The target was a domain of unknown function (DUF) from Eubacteriales, based on an E. rectale gene description.

Target sequence: MKSGLKYLEKNLCDSIFEMMLKLGESHNRSICIYYTPELAAYLTGTDVNDVAEKLILFKAFVKERLGNIDIEAASDNRYGIRVYSDGIDKIMKSNPRRLFLKKLIEVIRKRDCGIERIKEIFAEESTDFVCEEIDDSEFQYVIYFKDENIDEYKYCFTFDVMGSYYHRLIDYDYEHLIHDGCGLKH

Starting minibinder, 67 residues: MRRQTYEARFLEDLDGGRWYPVRLVERDGTVYAYIDYDGTLANPEAMPFSEDNRVDAAKLEVRLVIE

Predicted starting complex, target first:
């Protein structure tokens, strides 16, 4: 199990980076990413009842790299992690997956995007990837690189009249997804 | 089951800062949010894709909720 404050930081930074690419411009003054207590516990390697305390430590842990951040408790049993403009700027300067993600996000915006075009984007980064059809109520395909050093996430895609969208999942989320929806999609 | 949801609220506090589930879509260089005003959308396939439901994302604060 990959866990600890550095894995929460990685997930947070990757999520903000991806969101900023999807928004097309850098005019948010802050961004908040919300986590369930269970996901935050998994990422930090702590008991769910200790997540609030662990997040206080996280604030100090990232201060030099991301500047000041704020932890927000939501009324629906979630924790928000808010990163401000200076932290966002630092996040946007350094992500080794920038070219891959830019290509991916640009392609899924097109109404005629299909799974074969997405596979071409993955193949440009590495031909050693998996693409499997999944039986799920929302997602039709999962694609991921076999070499986690390229990109460790599993990408679940769906297609509709507006184009494509995806969720970028860690193994914990993907395992829960496929456990709930095994079988052929109809 | 959804793992990630974008939510948005109006910058001009028109609804007391209420957050709505959204689908982000780009058209002609502009990012739009298709807003689920009823708050019932657990599946984006159920969202009515109407021009009446879309708002320029520049008018919104957007957040990501990871479940």
């Amino acid at each position: 199990m990959k866990s600890g404050l550095k894995y929460l930081e990685k997930n947070l930074c990757d999520s903000i980076f991806e969101m900023m690419l999807k928004l097309g411009e850098s005019h948010n003054r802050s961004i908040c990413i919300y986590y369930t207590p269970e996901l935050a516990a998994y990422l930090t390697g702590t008991d769910v009842n200790d997540v609030a305390e662990k997040l206080i430590l996280f604030k100090a842990f990232v201060k030099e790299r991301l500047g000041n951040i704020d932890i927000e408790a939501a009324s629906d049993n979630r924790y928000g992690i808010r990163v401000y403009s200076d932290g966002i700027d630092k996040i946007m300067k350094s992500n080794p997956r920038r070219l891959f993600l830019k290509k991916l996000i640009e392609v899924i915006r097109k109404r005629d995007c299909g799974i074969e075009r997405i596979k071409e984007i993955f193949a440009e980064e590495s031909t050693d990837f998996v693409c499997e059809e999944i039986d799920d109520s929302e997602f039709q395909y999962v694609i991921y690189f076999k070499d986690e050093n390229i990109d460790e996430y599993k990408y679940c895609f769906t297609f509709d009249v507006m184009g494509s969208y995806y969720h970028r999942l860690i193994d914990y989320d993907y395992e829960h997804l496929i456990h709930d929806g095994c079988g052929l999609k109809h | 089951m959804r793992r990630q949801t974008y939510e948005a609220r109006f910058l001009e506090d028109l609804d007391g800062g209420r957050w709505y589930p959204v689908r982000l879509v780009e058209r002609d260089g502009t990012v739009y949010a298709y807003i689920d005003y009823d708050g019932t959308l657990a599946n984006p396939e159920a969202m009515p894709f109407s021009e009446d439901n879309r708002v320029d994302a520049a008018k919104l604060e957007v957040r990501l909720v990871i479940e």

The target's site included a strand running from Cys32 to Tyr35, helical residues Met19, Lys22 and Leu23, and a region around Tyr165 and His167. All structures and effects on binding were computed, not measured.

## Step 1: positions 43, 44 and 64

Changing binder asparagine 43 to histidine, proline 44 to valine and leucine 64 to phenylalanine made predicted affinity much lower. Leu64 had paired its backbone with target Cys32 and Tyr34 and rested against Ile33, while the other residues only grazed the target. No reliable pose emerged, and no single change could be blamed.

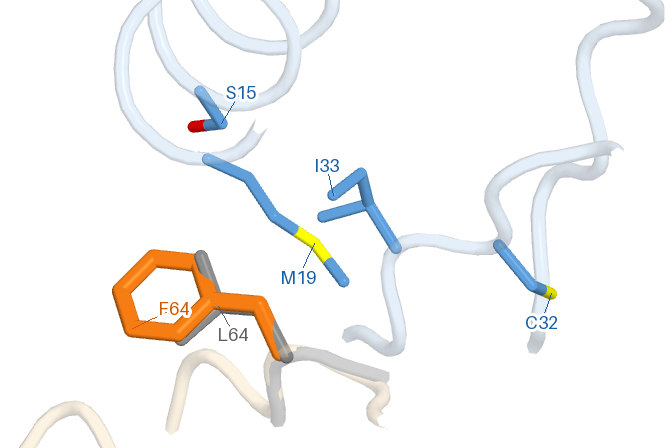
Leucine 64 to phenylalanine near target Met19, Cys32 and Ile33, with the old side chain gray, the new orange and target residues blue. The close-ups each come from a single predicted structure, whose polar contacts are dashed; a bond that most other predictions lack is treated as absent in the text.

## Step 2: position 64

With leucine 64 to aspartate, predicted affinity was lower. The backbone pairing and contact with target Ile33 survived, so the cost probably came from placing a charge against a hydrophobic neighbor.

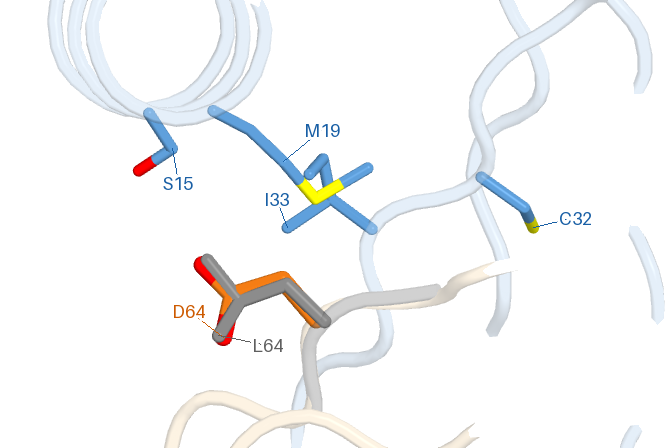
Leucine 64 to aspartate near target Met19, Cys32 and Ile33.

## Step 3: positions 23 and 26

Arginine 23 to histidine and glutamate 26 to leucine gave much lower predicted affinity. Arg23 had formed a salt bridge with target Asp160, and Glu26 had lain against target Arg109. Losing these complementary charges may have mattered, but the variant could not be placed confidently.

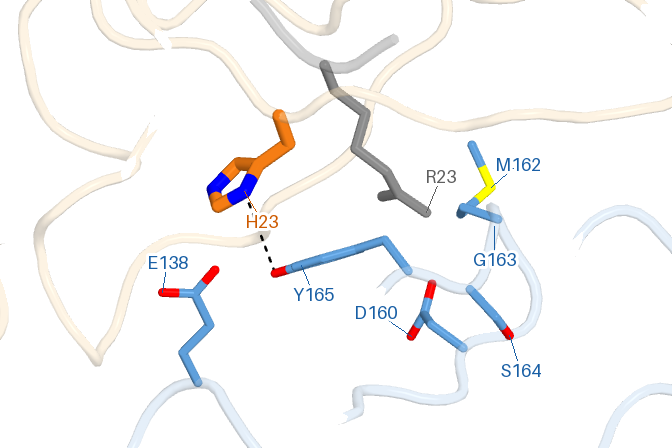
Arginine 23 to histidine near target Asp160 and Tyr165.

## Step 4: position 23

Arginine 23 to tyrosine lowered predicted affinity and left the pose uncertain. Tyrosine could not reproduce the salt bridge to target Asp160, and its rigid ring may have fitted poorly.

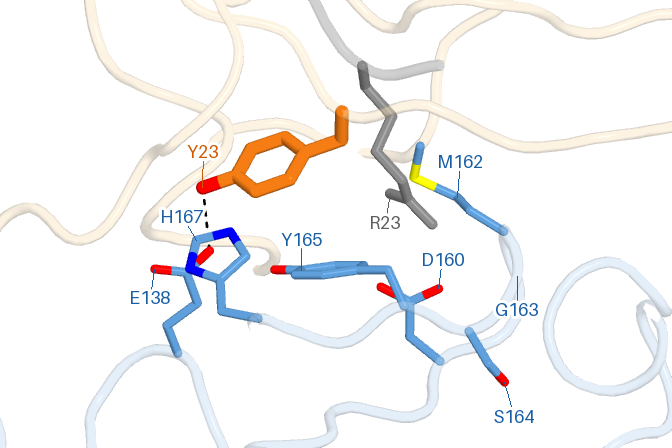
Arginine 23 to tyrosine near target Asp160, Ser164 and Tyr165.

## Step 5: positions 27 and 66

After arginine 27 to glutamate and isoleucine 66 to leucine, predicted affinity was higher, making this the running best. Arg27 had hydrogen-bonded to the target backbone but sat near positively charged Arg111. Glutamate turned that likely repulsion into a salt bridge. Leu66 kept isoleucine's contacts with target Ile33, Tyr34, Tyr35 and Leu39, and binder Met1 gained packing on target Phe139 and Leu169. Either change could have contributed.

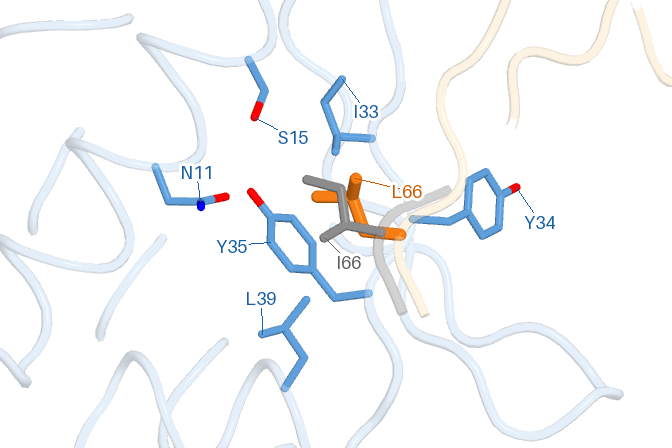
Isoleucine 66 to leucine near target Ile33, Tyr35 and Leu39.

## Step 6: positions 63 and 66

Arginine 63 to glutamate with leucine 66 to arginine left predicted affinity much lower. Both original residues had engaged target Tyr34, Arg63 through packing and a hydrogen bond, Leu66 through backbone pairing. With no dependable pose, the cause stayed open.

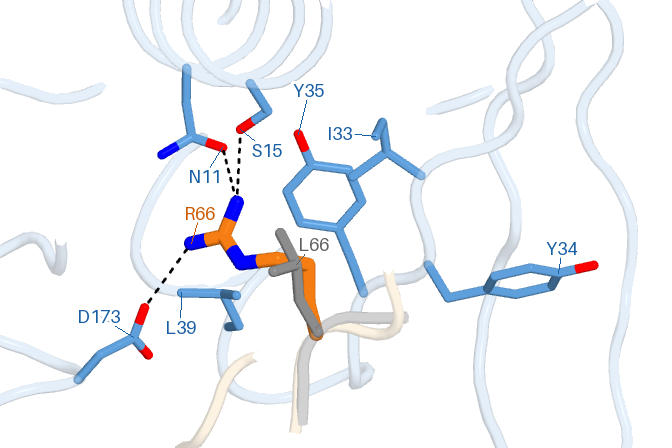
Leucine 66 to arginine near target Tyr35, Leu39 and Asp173.

## Step 7: positions 23, 60 and 61

Arginine 23 to asparagine, leucine 60 to tryptophan and glutamate 61 to isoleucine produced far lower predicted affinity. Leu60 had been peripheral, but the other changes removed the charges pairing with target Asp160 and Arg82. That may explain why no convincing complex was modelled.

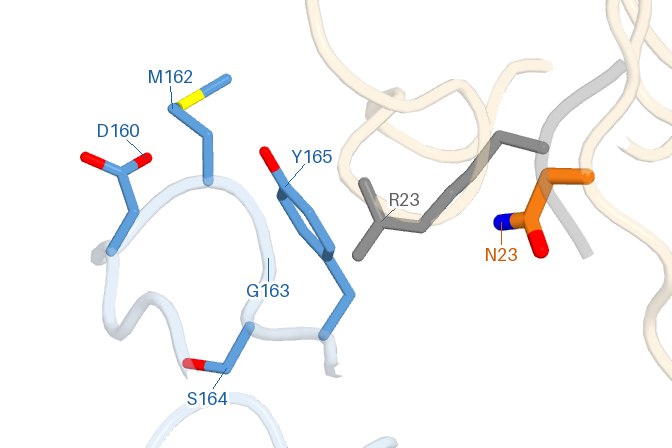
Arginine 23 to asparagine near target Asp160 and Ser164.

## Step 8: positions 31, 43 and 49

Valine 31 to alanine, asparagine 43 to aspartate and phenylalanine 49 to valine raised predicted affinity and gave a new running best. Ala31 still touched target Leu23. Residue 43 traded hydrogen bonds to target Glu138 and Tyr165 for one to His167, despite lying near Glu138's like charge. Val49 gave up phenylalanine's packing on target Val161 and Met162.

The binder also shifted, bringing its Val25 and Glu26 backbone against target Arg109 and its Ala46 onto target Tyr165, while its Arg23 lost the salt bridge. The smaller side chains may have allowed this reseating.

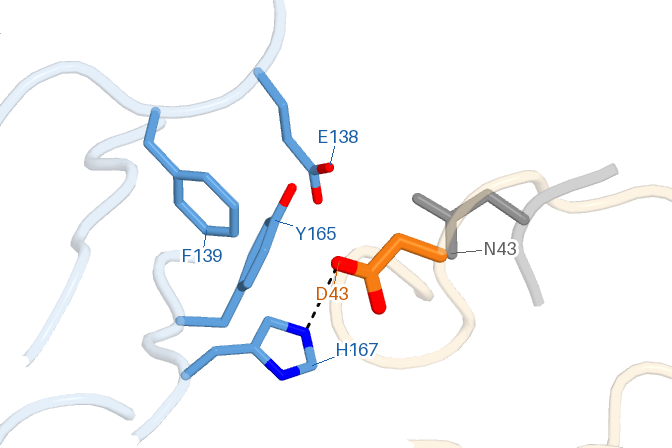
Asparagine 43 to aspartate near target Glu138, Tyr165 and His167.

## Step 9: position 43

Reverting aspartate 43 to asparagine made predicted affinity lower. Asparagine hydrogen-bonded to target Glu138 and His167 and removed the like-charge pairing, so the contacts did not explain the preference for aspartate.

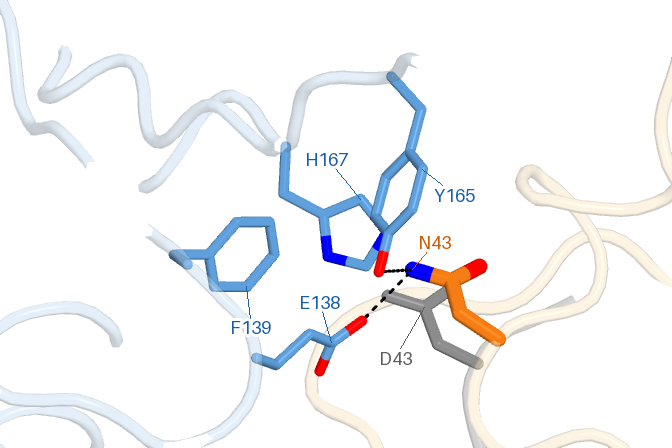
Aspartate 43 to asparagine near target Glu138 and His167.

## Step 10: position 31

For alanine 31 to valine, predicted affinity was lower. Both touched target Leu23, but with valine the pose moved. Binder Glu26 swapped its backbone hydrogen bond to target Arg109 for a salt bridge, and binder Arg23 lost its bond to the backbone of target Ser164. Alanine probably allowed a better fit.

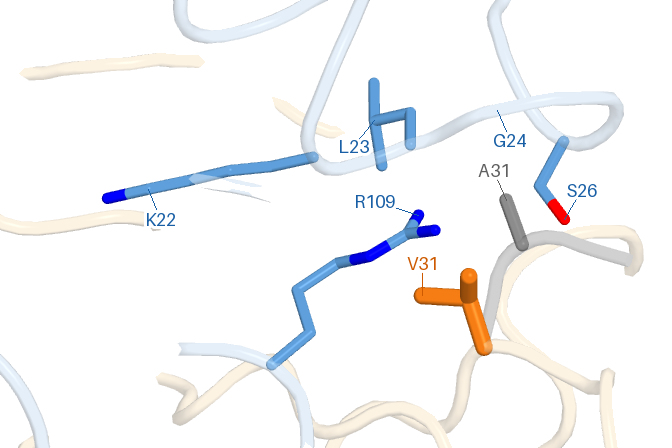
Alanine 31 to valine near target Leu23 and Arg109.

## Step 11: position 49

Valine 49 to tyrosine resulted in lower predicted affinity. The ring restored packing on target Val161 and Met162, and binder Arg23 regained its salt bridge, but binder Glu26 lost its backbone bond to target Arg109. Bulk here apparently drew the binder toward its earlier arrangement.

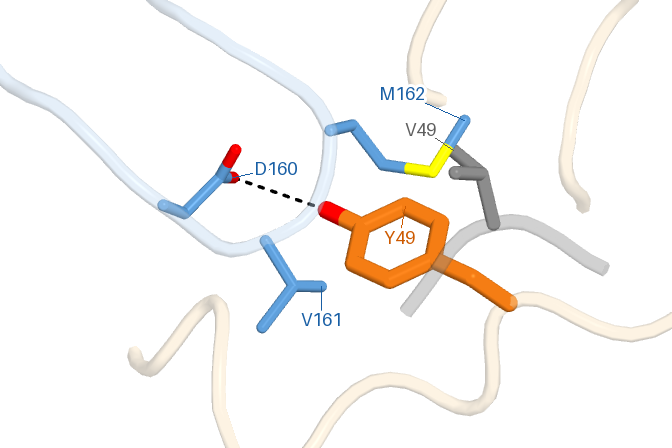
Valine 49 to tyrosine near target Val161 and Met162, with the old binder laid onto the new pose.

## Step 12: position 66

Predicted affinity with leucine 66 to isoleucine was lower. The contacts were unchanged and offered no explanation, but the result suggested that leucine had contributed in step 5.

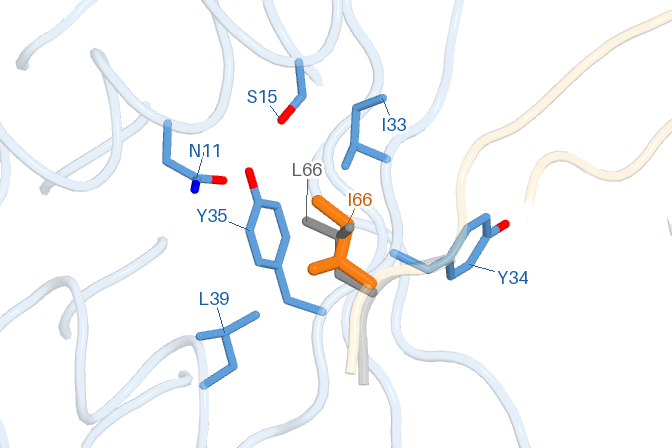
Leucine 66 to isoleucine near target Ile33, Tyr35 and Leu39.

## Step 13: positions 23, 25 and 45

Arginine 23 to tyrosine, valine 25 to tryptophan and glutamate 45 to phenylalanine yielded much lower predicted affinity. Trp25 stayed on target Arg109, and Phe45 spread from target Tyr165 onto Thr158, Asp160 and Gly163. However, binder residues 23, 26 and 43 lost their hydrogen bonds to target Ser164, Arg109 and His167, respectively. The added rings together may have crowded this polar surface.

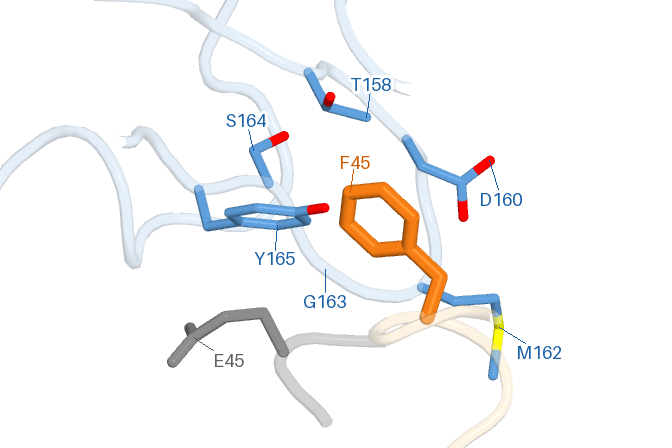
Glutamate 45 to phenylalanine near target Thr158, Asp160 and Tyr165, with the old binder laid onto the new pose.

## Step 14: positions 24, 60 and 66

With leucine 24 to lysine, leucine 60 to glutamate and leucine 66 to isoleucine, predicted affinity was far lower. No trustworthy pose was found. Isoleucine alone had cost less, implicating the other changes too. Leu60 had made little contact, whereas Leu24 had rested on target Leu23, a likely poor partner for lysine.

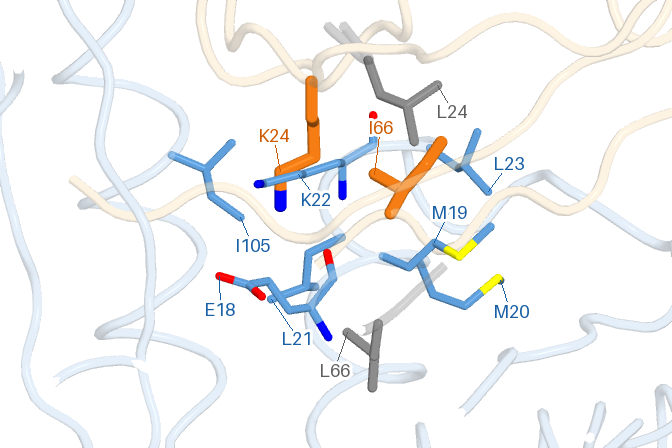
Leucine 66 to isoleucine and leucine 24 to lysine, with target Met19, Lys22 and Leu23 drawn and the variant laid onto the earlier design's pose.

## Step 15: position 66

Leucine 66 to arginine gave higher predicted affinity and became the running best. Arginine lost contact with target Ile33 but kept the Tyr34 backbone pairing and the packing on Tyr35 and Leu39. It added a salt bridge to target Asp173 and a backbone hydrogen bond to Arg78. Its long hydrocarbon stem probably stood in for leucine while its tip reached the acid. The result in step 6 may therefore have reflected binder Glu63 or the earlier background.

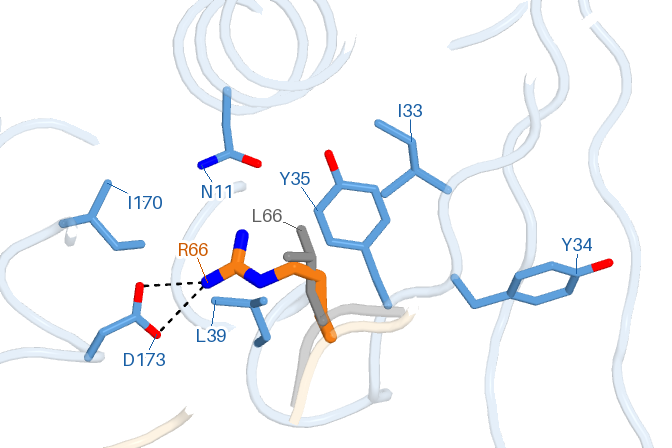
Leucine 66 to arginine near target Tyr35, Leu39 and Asp173.

## What the predictions favored

The best design came from step 15, with a confidently modelled interface and much higher predicted affinity than the start. It carried Glu27, Ala31, Asp43, Val49 and Arg66.

Final sequence: MRRQTYEARFLEDLDGGRWYPVRLVEEDGTAYAYIDYDGTLADPEAMPVSEDNRVDAAKLEVRLVRE

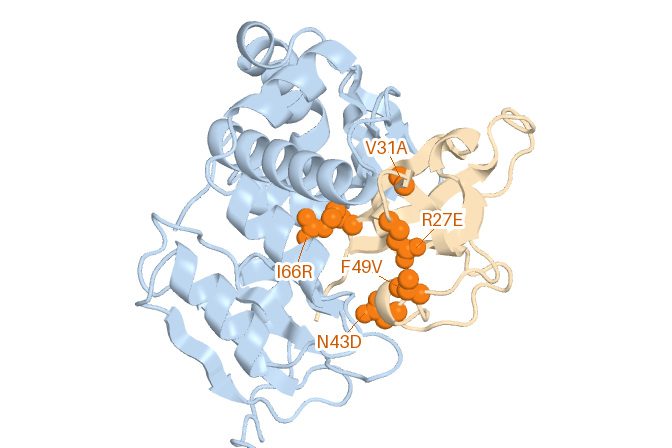
The final complex, with the target pale blue, the binder pale orange and side chains differing from the start as orange spheres.

The predictions favored a binder strand paired with target Cys32 and Tyr34 through positions 64 and 66, with leucine at 64 and arginine at 66 reaching target Asp173. They also favored alanine at 31 against target Leu23, aspartate at 43 beside target His167, and valine over tyrosine at 49. Binder Arg23, Leu24, Glu61 and Arg63 looked worth keeping, though only Arg23 was tested alone. Glu27's role remained uncertain, since its salt bridge was absent from the final model. The choices to avoid were aspartate at 64, isoleucine at 66, tyrosine at 23, and extra bulk at 31 or 49, which added contacts elsewhere yet lowered predicted affinity.